The site on this target, a PKD domain-containing protein from Kribbella, is made of β-strands rich in nonpolar side chains and threonines, bordered by loops that carry a few charges. A binder has to cover that greasy surface closely while accommodating the polar groups around it. The starting design is a 77-residue minibinder with two helices joined by an acidic loop.

Target sequence: MKVQPNGRTLVNLDTIVYTDDSKMTRTTVTLLGFPVVVEATPISYTWSFGDGSPALTTSTPGKAYPSKEITHKYMKRAAVSLTLTTNYAARFNVADTGWQYVDGTVPITGPATPLLVREAVPVLVDPGR

Starting binder sequence: PSILEKQLKALKAQLEYLDEQLKAMAEEEDDDDDDDDDEDEYKRERRMELIMAYIAIKAVIKFIENTIKWEEAAEKR

A model of the two together, with the target as the first chain:
Amino acid sequence: MKVQPNGRTLVNLDTIVYTDDSKMTRTTVTLLGFPVVVEATPISYTWSFGDGSPALTTSTPGKAYPSKEITHKYMKRAAVSLTLTTNYAARFNVADTGWQYVDGTVPITGPATPLLVREAVPVLVDPGR
Amino acid sequence: PSILEKQLKALKAQLEYLDEQLKAMAEEEDDDDDDDDDEDEYKRERRMELIMAYIAIKAVIKFIENTIKWEEAAEKR
């Protein structure tokens, strides 16, 4: 999970969230002597902003600045932890016997991203000194 | 049938273990290693490996459970 600005944001500022985890992943593992091909595809993303706001579920991974595809505004000074739960649609094929889908989604929660929310302090600029 | 049930029990135990490992990795904060791209790449790859193993074990558990169900239905016919 990626956050912009990273580490610190301001009250009432659009804080951008996104992830690079958007592609289908395929791997083969051997279990009990059988090759198992597993495919997992992110189909939705559940964002927890750590400020008591409801979690946001999106069908897109978001984008980095300058795109503001997925944003959140913090309205109070706080130290918060953001988490992303990626919901995978998964299917598998045991020894080429046919594809089967895992029932529902496989939710995987990533590591918490710390963020310090500060207030903007008005600064008087002397226009012309 | 007894062999499949033993394998199912072992796989369920492995699944619980992987779930604990994934939760432990989720508790790791993004430390002051932000400048070390190799460390971030290792952490991402390791997490993806655990995710794929978790999904694979869930898949095989479902496969074995269905096999047991079909064998039980066949015995009752």

At the outset, the binder's second helix makes most of the contacts, with Met52, Ile55, Ala59 and Val60 lying against the target's strands. All structures and changes in binding described here are computational predictions, with no measurement to confirm them.

## Round 1: binder Gln7

Changing glutamine 7 to serine leaves predicted affinity about the same. Gln7, in the first helix, rests against target Leu32, which the shorter serine only grazes. That contact appears to contribute little, and the starting design remains the running best.

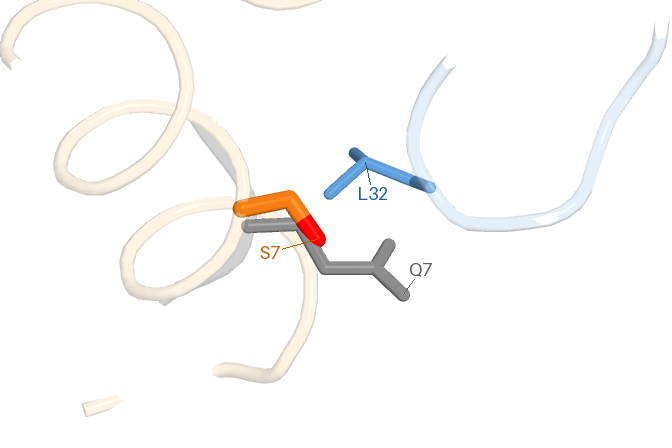
Glutamine 7 to serine near target Leu32, with the old side chain gray, the new one orange and target residues blue. Here and below, any dashes link polar atoms that lie close in one sampled model; a bond that most other predictions lack is treated as absent in the text.

## Round 2: binder Ala59

With alanine 59 changed to histidine, the design is expected to be a weaker binder. Ala59, in the second helix, sets its methyl group against target Phe92. The histidine variant cannot be placed reliably on the target, so its contacts are unknown, but the ring may be too bulky here. Alanine stays.

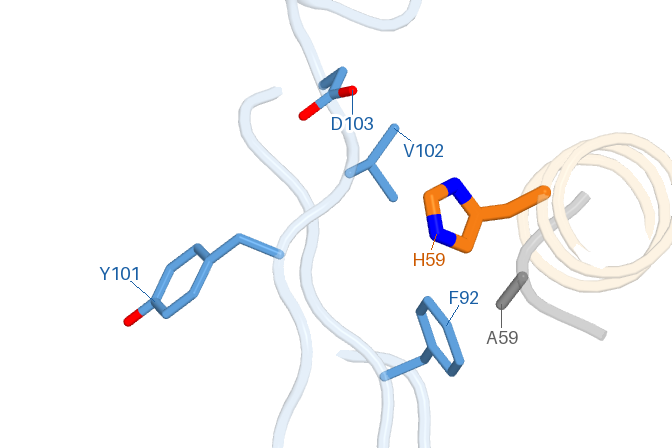
Alanine 59 to histidine, with target Phe92, Tyr101, Val102 and Asp103.

## Round 3: binder Lys62

Substituting lysine 62 to glutamine is predicted to stabilize the complex greatly. Lys62, in the second helix, forms a salt bridge with target Asp103. Glutamine instead hydrogen-bonds to the backbone of target Tyr101 and Asp103 and lies against Val102 and Asp103. A neutral amide can both donate and accept hydrogen bonds, and probably grips this loop more precisely than a flexible charged chain. This design becomes the running best.

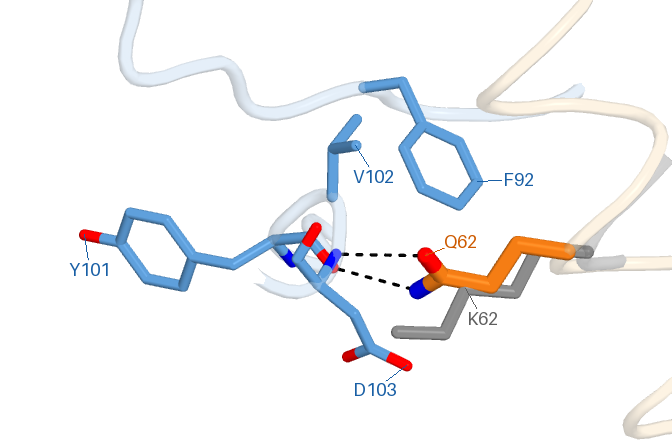
Lysine 62 to glutamine, with target Phe92, Tyr101, Val102 and Asp103.

## Round 4: binder Gln62

On changing glutamine 62 to tyrosine, the modelled interface deteriorates sharply. Tyrosine touches target Phe92, Val102 and Asp103, but the hydrogen bonds to the loop backbone disappear. The added aromatic contact apparently cannot replace them, so Gln62 is kept.

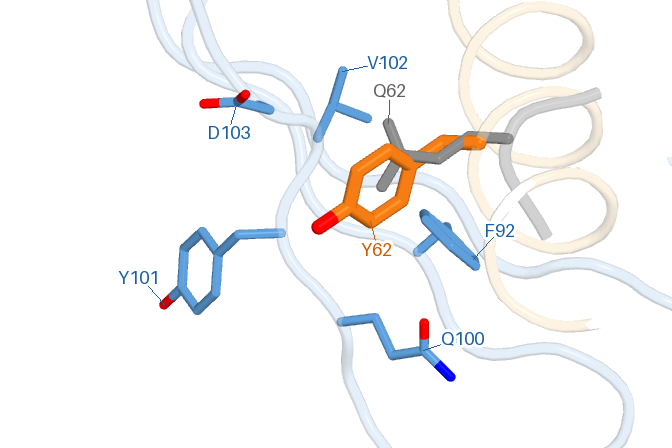
Glutamine 62 to tyrosine, with target Phe92 and Gln100 through Asp103.

## Round 5: binder Ala59

Predicted affinity decreases steeply when the substitution is alanine 59 to valine. Where alanine sits against target Phe92, valine yields no dependable model of the complex. Valine is nonpolar, so together with the histidine result this suggests a shortage of room, though its β-branched shape also suits helices less well. Ala59 is retained.

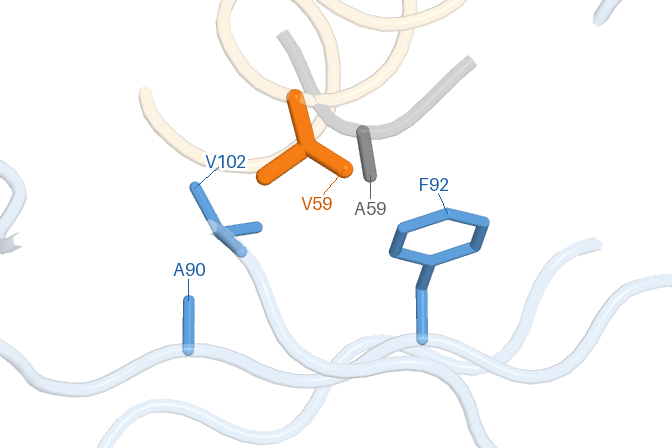
Alanine 59 to valine, with target Ala90, Phe92 and Val102.

## Round 6: binder Lys58

Changing lysine 58 to leucine has little effect on the modelled interface. Both side chains contact target Val106 from the second helix, suggesting that lysine's hydrocarbon stem already supplies what leucine offers. Lysine stays.

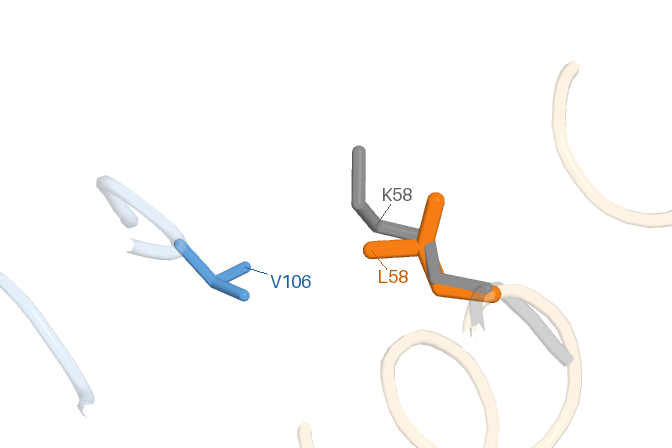
Lysine 58 to leucine beside target Val106.

## Round 7: binder Arg47

The substitution arginine 47 to tryptophan is expected to give neither a stronger nor a weaker binder. Arg47, in the second helix, only brushes target Gly110 and Pro111 here, whereas tryptophan lies against Ile108, Thr109 and Gly110. The contacts do not explain why this closer fit brings no gain. It is not carried forward.

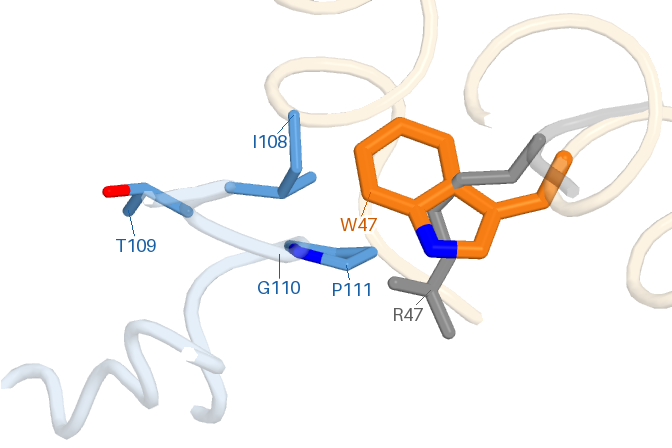
Arginine 47 to tryptophan, with target Ile108 through Pro111.

## Round 8: binder Ala26, Ala56 and Gln62

Together, alanine 26 to aspartate, alanine 56 to valine and glutamine 62 to valine are predicted to destabilize the complex severely. Beforehand, Ala26 in the first helix meets target Pro111, Ala56 in the second meets Val29, and Gln62 binds the loop backbone. Afterward, the binder's placement is uncertain. Valine cannot make glutamine's side-chain hydrogen bonds, but a charge near Pro111 or crowding at Val29 could also contribute. None of these substitutions is kept.

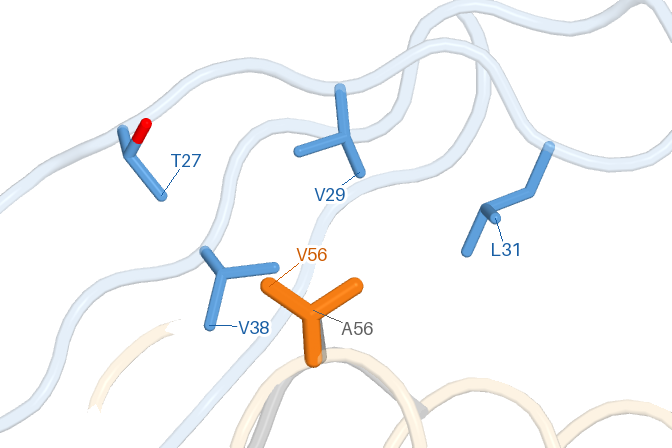
Alanine 56 to valine, with target Thr27, Val29, Leu31 and Val38.

## Round 9: binder Val60

With valine 60 changed to methionine, predicted affinity increases. Val60, in the second helix, contacts target Leu31 and Val36. Methionine keeps Leu31 and trades Val36 for Val94. Its longer, flexible side chain probably fits this nonpolar patch better, and Met60 joins Gln62 in the running best.

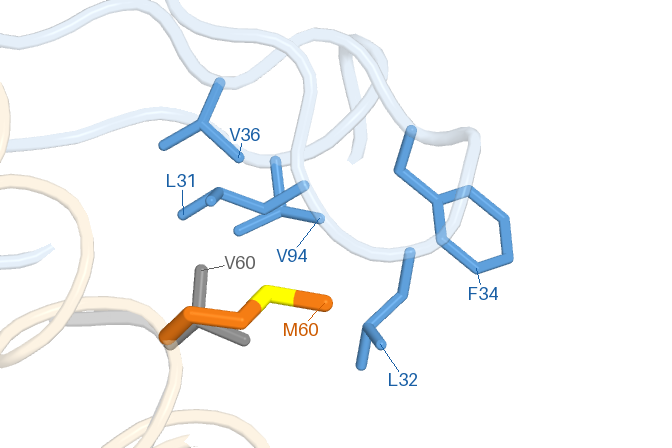
Valine 60 to methionine, with target Leu31, Leu32, Phe34, Val36 and Val94.

## Round 10: binder Ile51

The modelled interface holds steady on changing isoleucine 51 to threonine. Either residue sits against target Tyr88 and Ile108 from the second helix. Both are β-branched, which may let the smaller, more polar threonine fill the same role. The running best is unchanged.

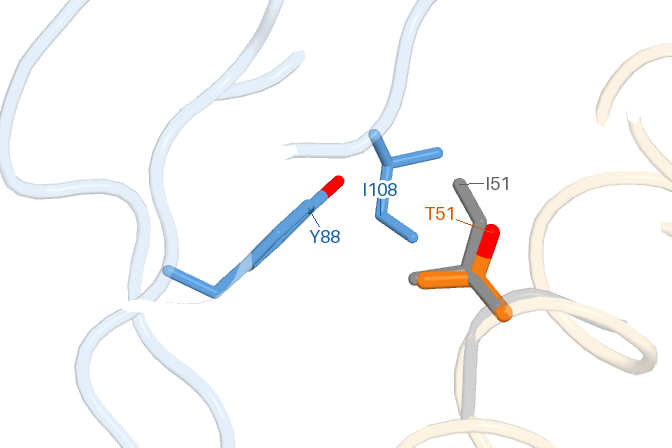
Isoleucine 51 to threonine, with target Tyr88 and Ile108.

## Round 11: binder Gln7

Changing glutamine 7 to asparagine makes no appreciable difference to predicted affinity. The shorter amide still reaches target Leu32. As with serine, this position seems tolerant, and glutamine stays.

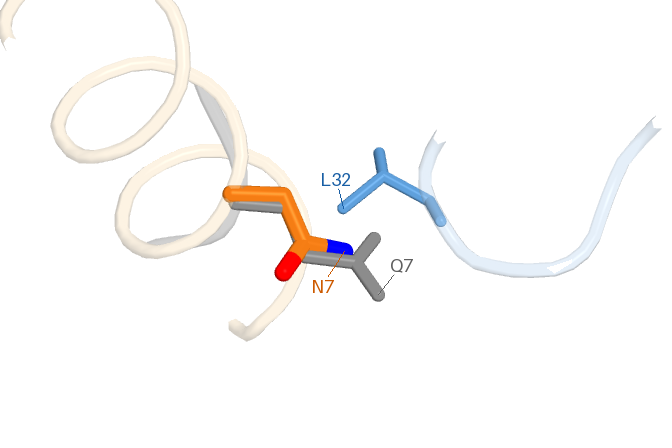
Glutamine 7 to asparagine beside target Leu32.

## Round 12: binder Glu29

With glutamate 29 changed to methionine, the complex is predicted to be about as stable as before. Glu29, in the binder's loop, has no persistent partner on the target, while methionine settles against Pro111. A contact from a flexible loop may be worth little, and it is not adopted.

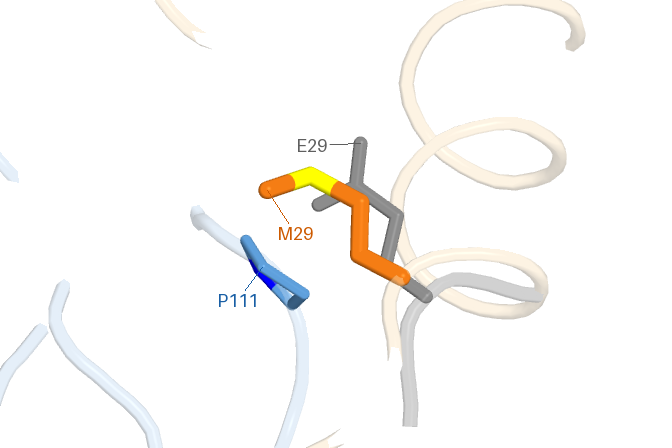
Glutamate 29 to methionine near target Pro111.

## Round 13: binder Met48, Ala53 and Asn66

Combining methionine 48 to glutamate, alanine 53 to glutamine and asparagine 66 to glutamine leaves predicted affinity essentially level. Within the second helix, position 48 loosens its contact with target Thr25, position 66 loses a faint one with Gln100, and position 53 has no lasting contact either way. These positions look secondary, although their effects could offset one another. The running best stands.

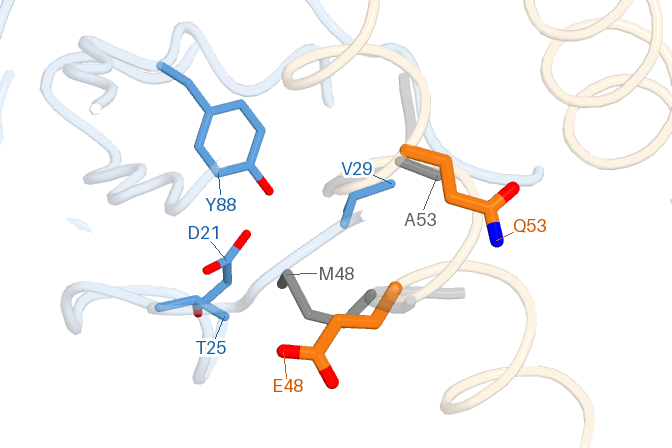
Methionine 48 to glutamate and alanine 53 to glutamine, with target Asp21, Thr25, Val29 and Tyr88.

## Round 14: binder Arg47, Ala59 and Met60

A design carrying arginine 47 to leucine, alanine 59 to methionine and methionine 60 to valine is expected to be a much weaker binder. In the running best, Arg47 hydrogen-bonds to the backbone of target Thr109 and touches Pro111, Ala59 meets Phe92, and Met60 meets Leu31 and Val94. The variant has no well-defined bound arrangement. Enlarging position 59 and reversing round 9 are both plausible causes, but their shares cannot be separated. The set is dropped.

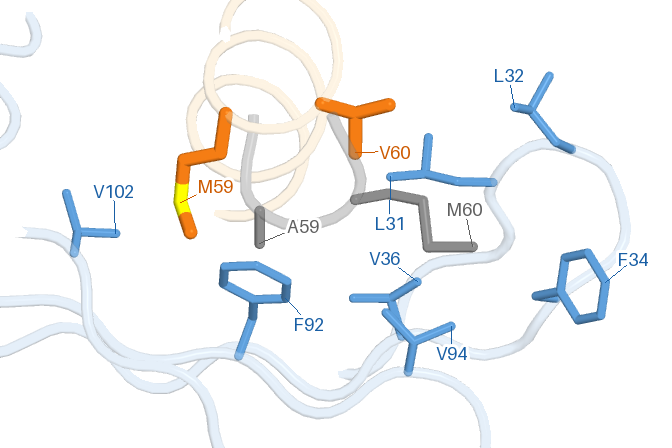
Methionine 60 to valine and alanine 59 to methionine, with target residues including Leu31, Val36, Phe92 and Val94.

## Round 15: binder Asp33

Changing aspartate 33 to glutamine leaves the modelled interface much as it is. Both forms of this loop residue only skim target Asn6, so the charge probably matters little. Aspartate stays.

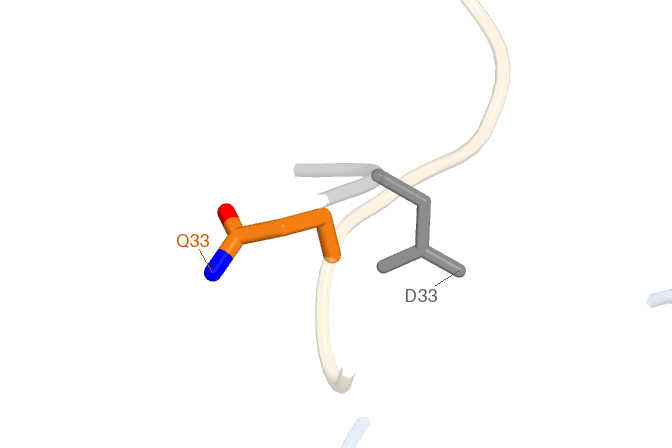
Aspartate 33 to glutamine, with no target residue close enough to be drawn.

## Round 16: binder Asp30

Predicted affinity hardly moves with aspartate 30 to alanine. Asp30, in the loop, lightly touches target Pro111 through Pro114, and alanine keeps only a glancing contact with Ala112. Little seems to be lost or gained, and the running best is unchanged.

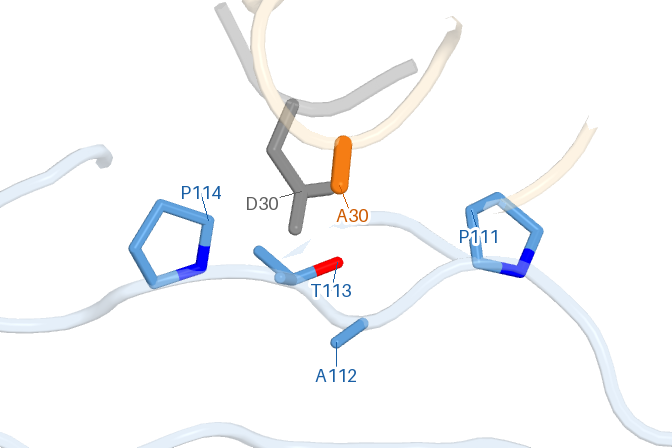
Aspartate 30 to alanine, with target Pro111 through Pro114.

## Round 17: binder Asp30, Arg47 and Ile51

When aspartate 30 to alanine, arginine 47 to leucine and isoleucine 51 to threonine are made together, the modelled interface improves. The backbones of binder Ala30 and Glu28 now hydrogen-bond to the backbone of target Ala112. Leu47 gives up arginine's bond to target Thr109 and only skims Ile108 through Pro111, while Thr51 keeps the contacts with Tyr88 and Ile108. Binder Leu22 gains a contact with target Ile108 as Tyr54 loses it, and binder Ala26 meets target Thr109.

The smaller side chains may let the first helix and loop settle closer to the target. The substitutions at 30 and 51 are each neutral alone, and Leu47 has not been tested alone, so the credit belongs to the combination. All three enter the running best.

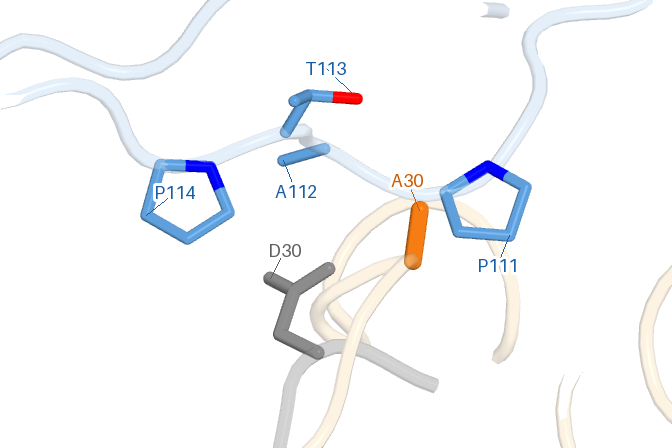
Aspartate 30 to alanine, with target Pro111, Ala112, Thr113 and Pro114.

## Round 18: binder Glu5

Changing glutamate 5 to tyrosine is predicted to leave the stability of the complex about the same. Neither residue makes sustained contact with the target from this spot in the first helix, which likely explains the indifference. Glutamate stays.

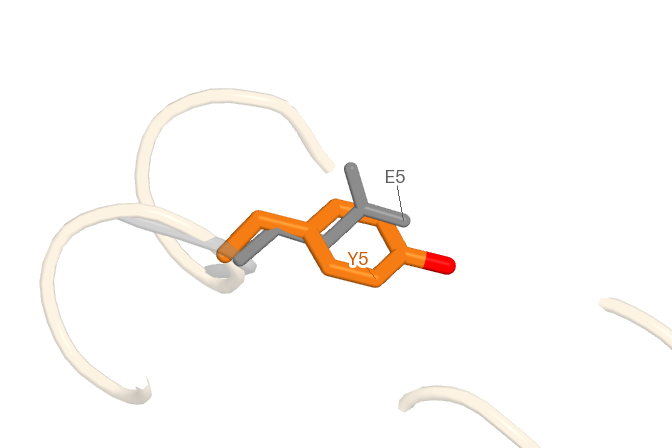
Glutamate 5 to tyrosine, with no target residue near enough to appear.

## Round 19: binder Leu22

With leucine 22 changed to glutamine, predicted affinity decreases markedly. Leu22, in the first helix, presses against target Ile108, which the polar glutamine scarcely reaches. Binder Tyr54 regains its contact with Ile108, but Glu28 and Ala30 lose their backbone hydrogen bonds to target Ala112. Leucine thus appears to anchor the helix so that the following loop can pair with the target, and it is retained.

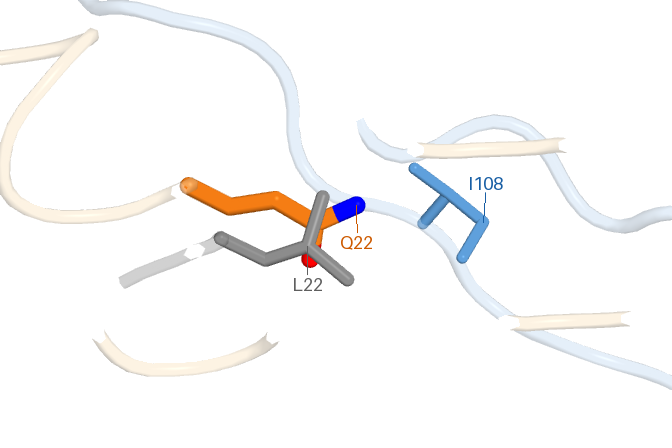
Leucine 22 to glutamine beside target Ile108.

## What this target wants

The overall best is the design from round 17, which carries Ala30, Leu47, Thr51, Met60 and Gln62. It is expected to be a much stronger binder than the start, and its interface is modelled with confidence.

Final binder sequence: PSILEKQLKALKAQLEYLDEQLKAMAEEEADDDDDDDDEDEYKRERLMELTMAYIAIKAMIQFIENTIKWEEAAEKR

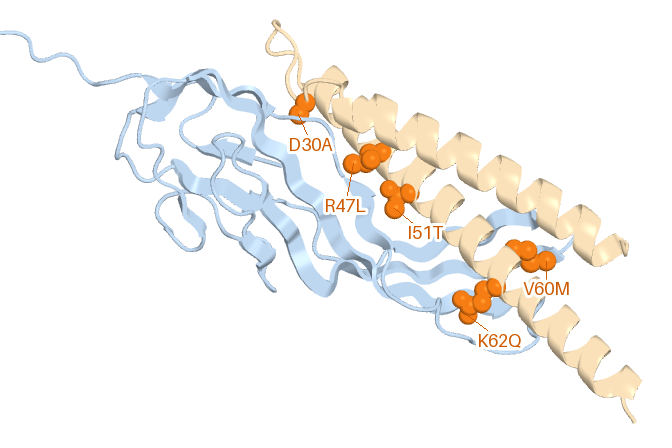
The final complex, with the target pale blue, the binder pale orange and side chains that differ from the start as orange spheres.

The predictions favor a largely nonpolar second helix laid across the target's strands. Binder Met52 covers target Thr25, Thr27, Val38 and Ala40, Ile55 covers Val38, Tyr88 and Val106, and Phe63 covers Phe92 and Val94, though none of these binder residues was varied. Among tested positions, the models prefer a small alanine at 59 against target Phe92, a flexible methionine at 60 reaching Leu31 and Val94, and a glutamine at 62 bonding to the backbone of Tyr101 and Asp103.

They also favor a nonpolar leucine at binder position 22 against target Ile108, along with the combination of Ala30, Leu47 and Thr51, which accompanies backbone pairing between the binder's loop and target Ala112. The substitutions tried at binder positions 5, 7, 29, 33 and 58 offer little predicted gain. The predictions argue against enlarging position 59, giving up the amide at 62 for a charged or aromatic side chain, and putting a polar residue at 22.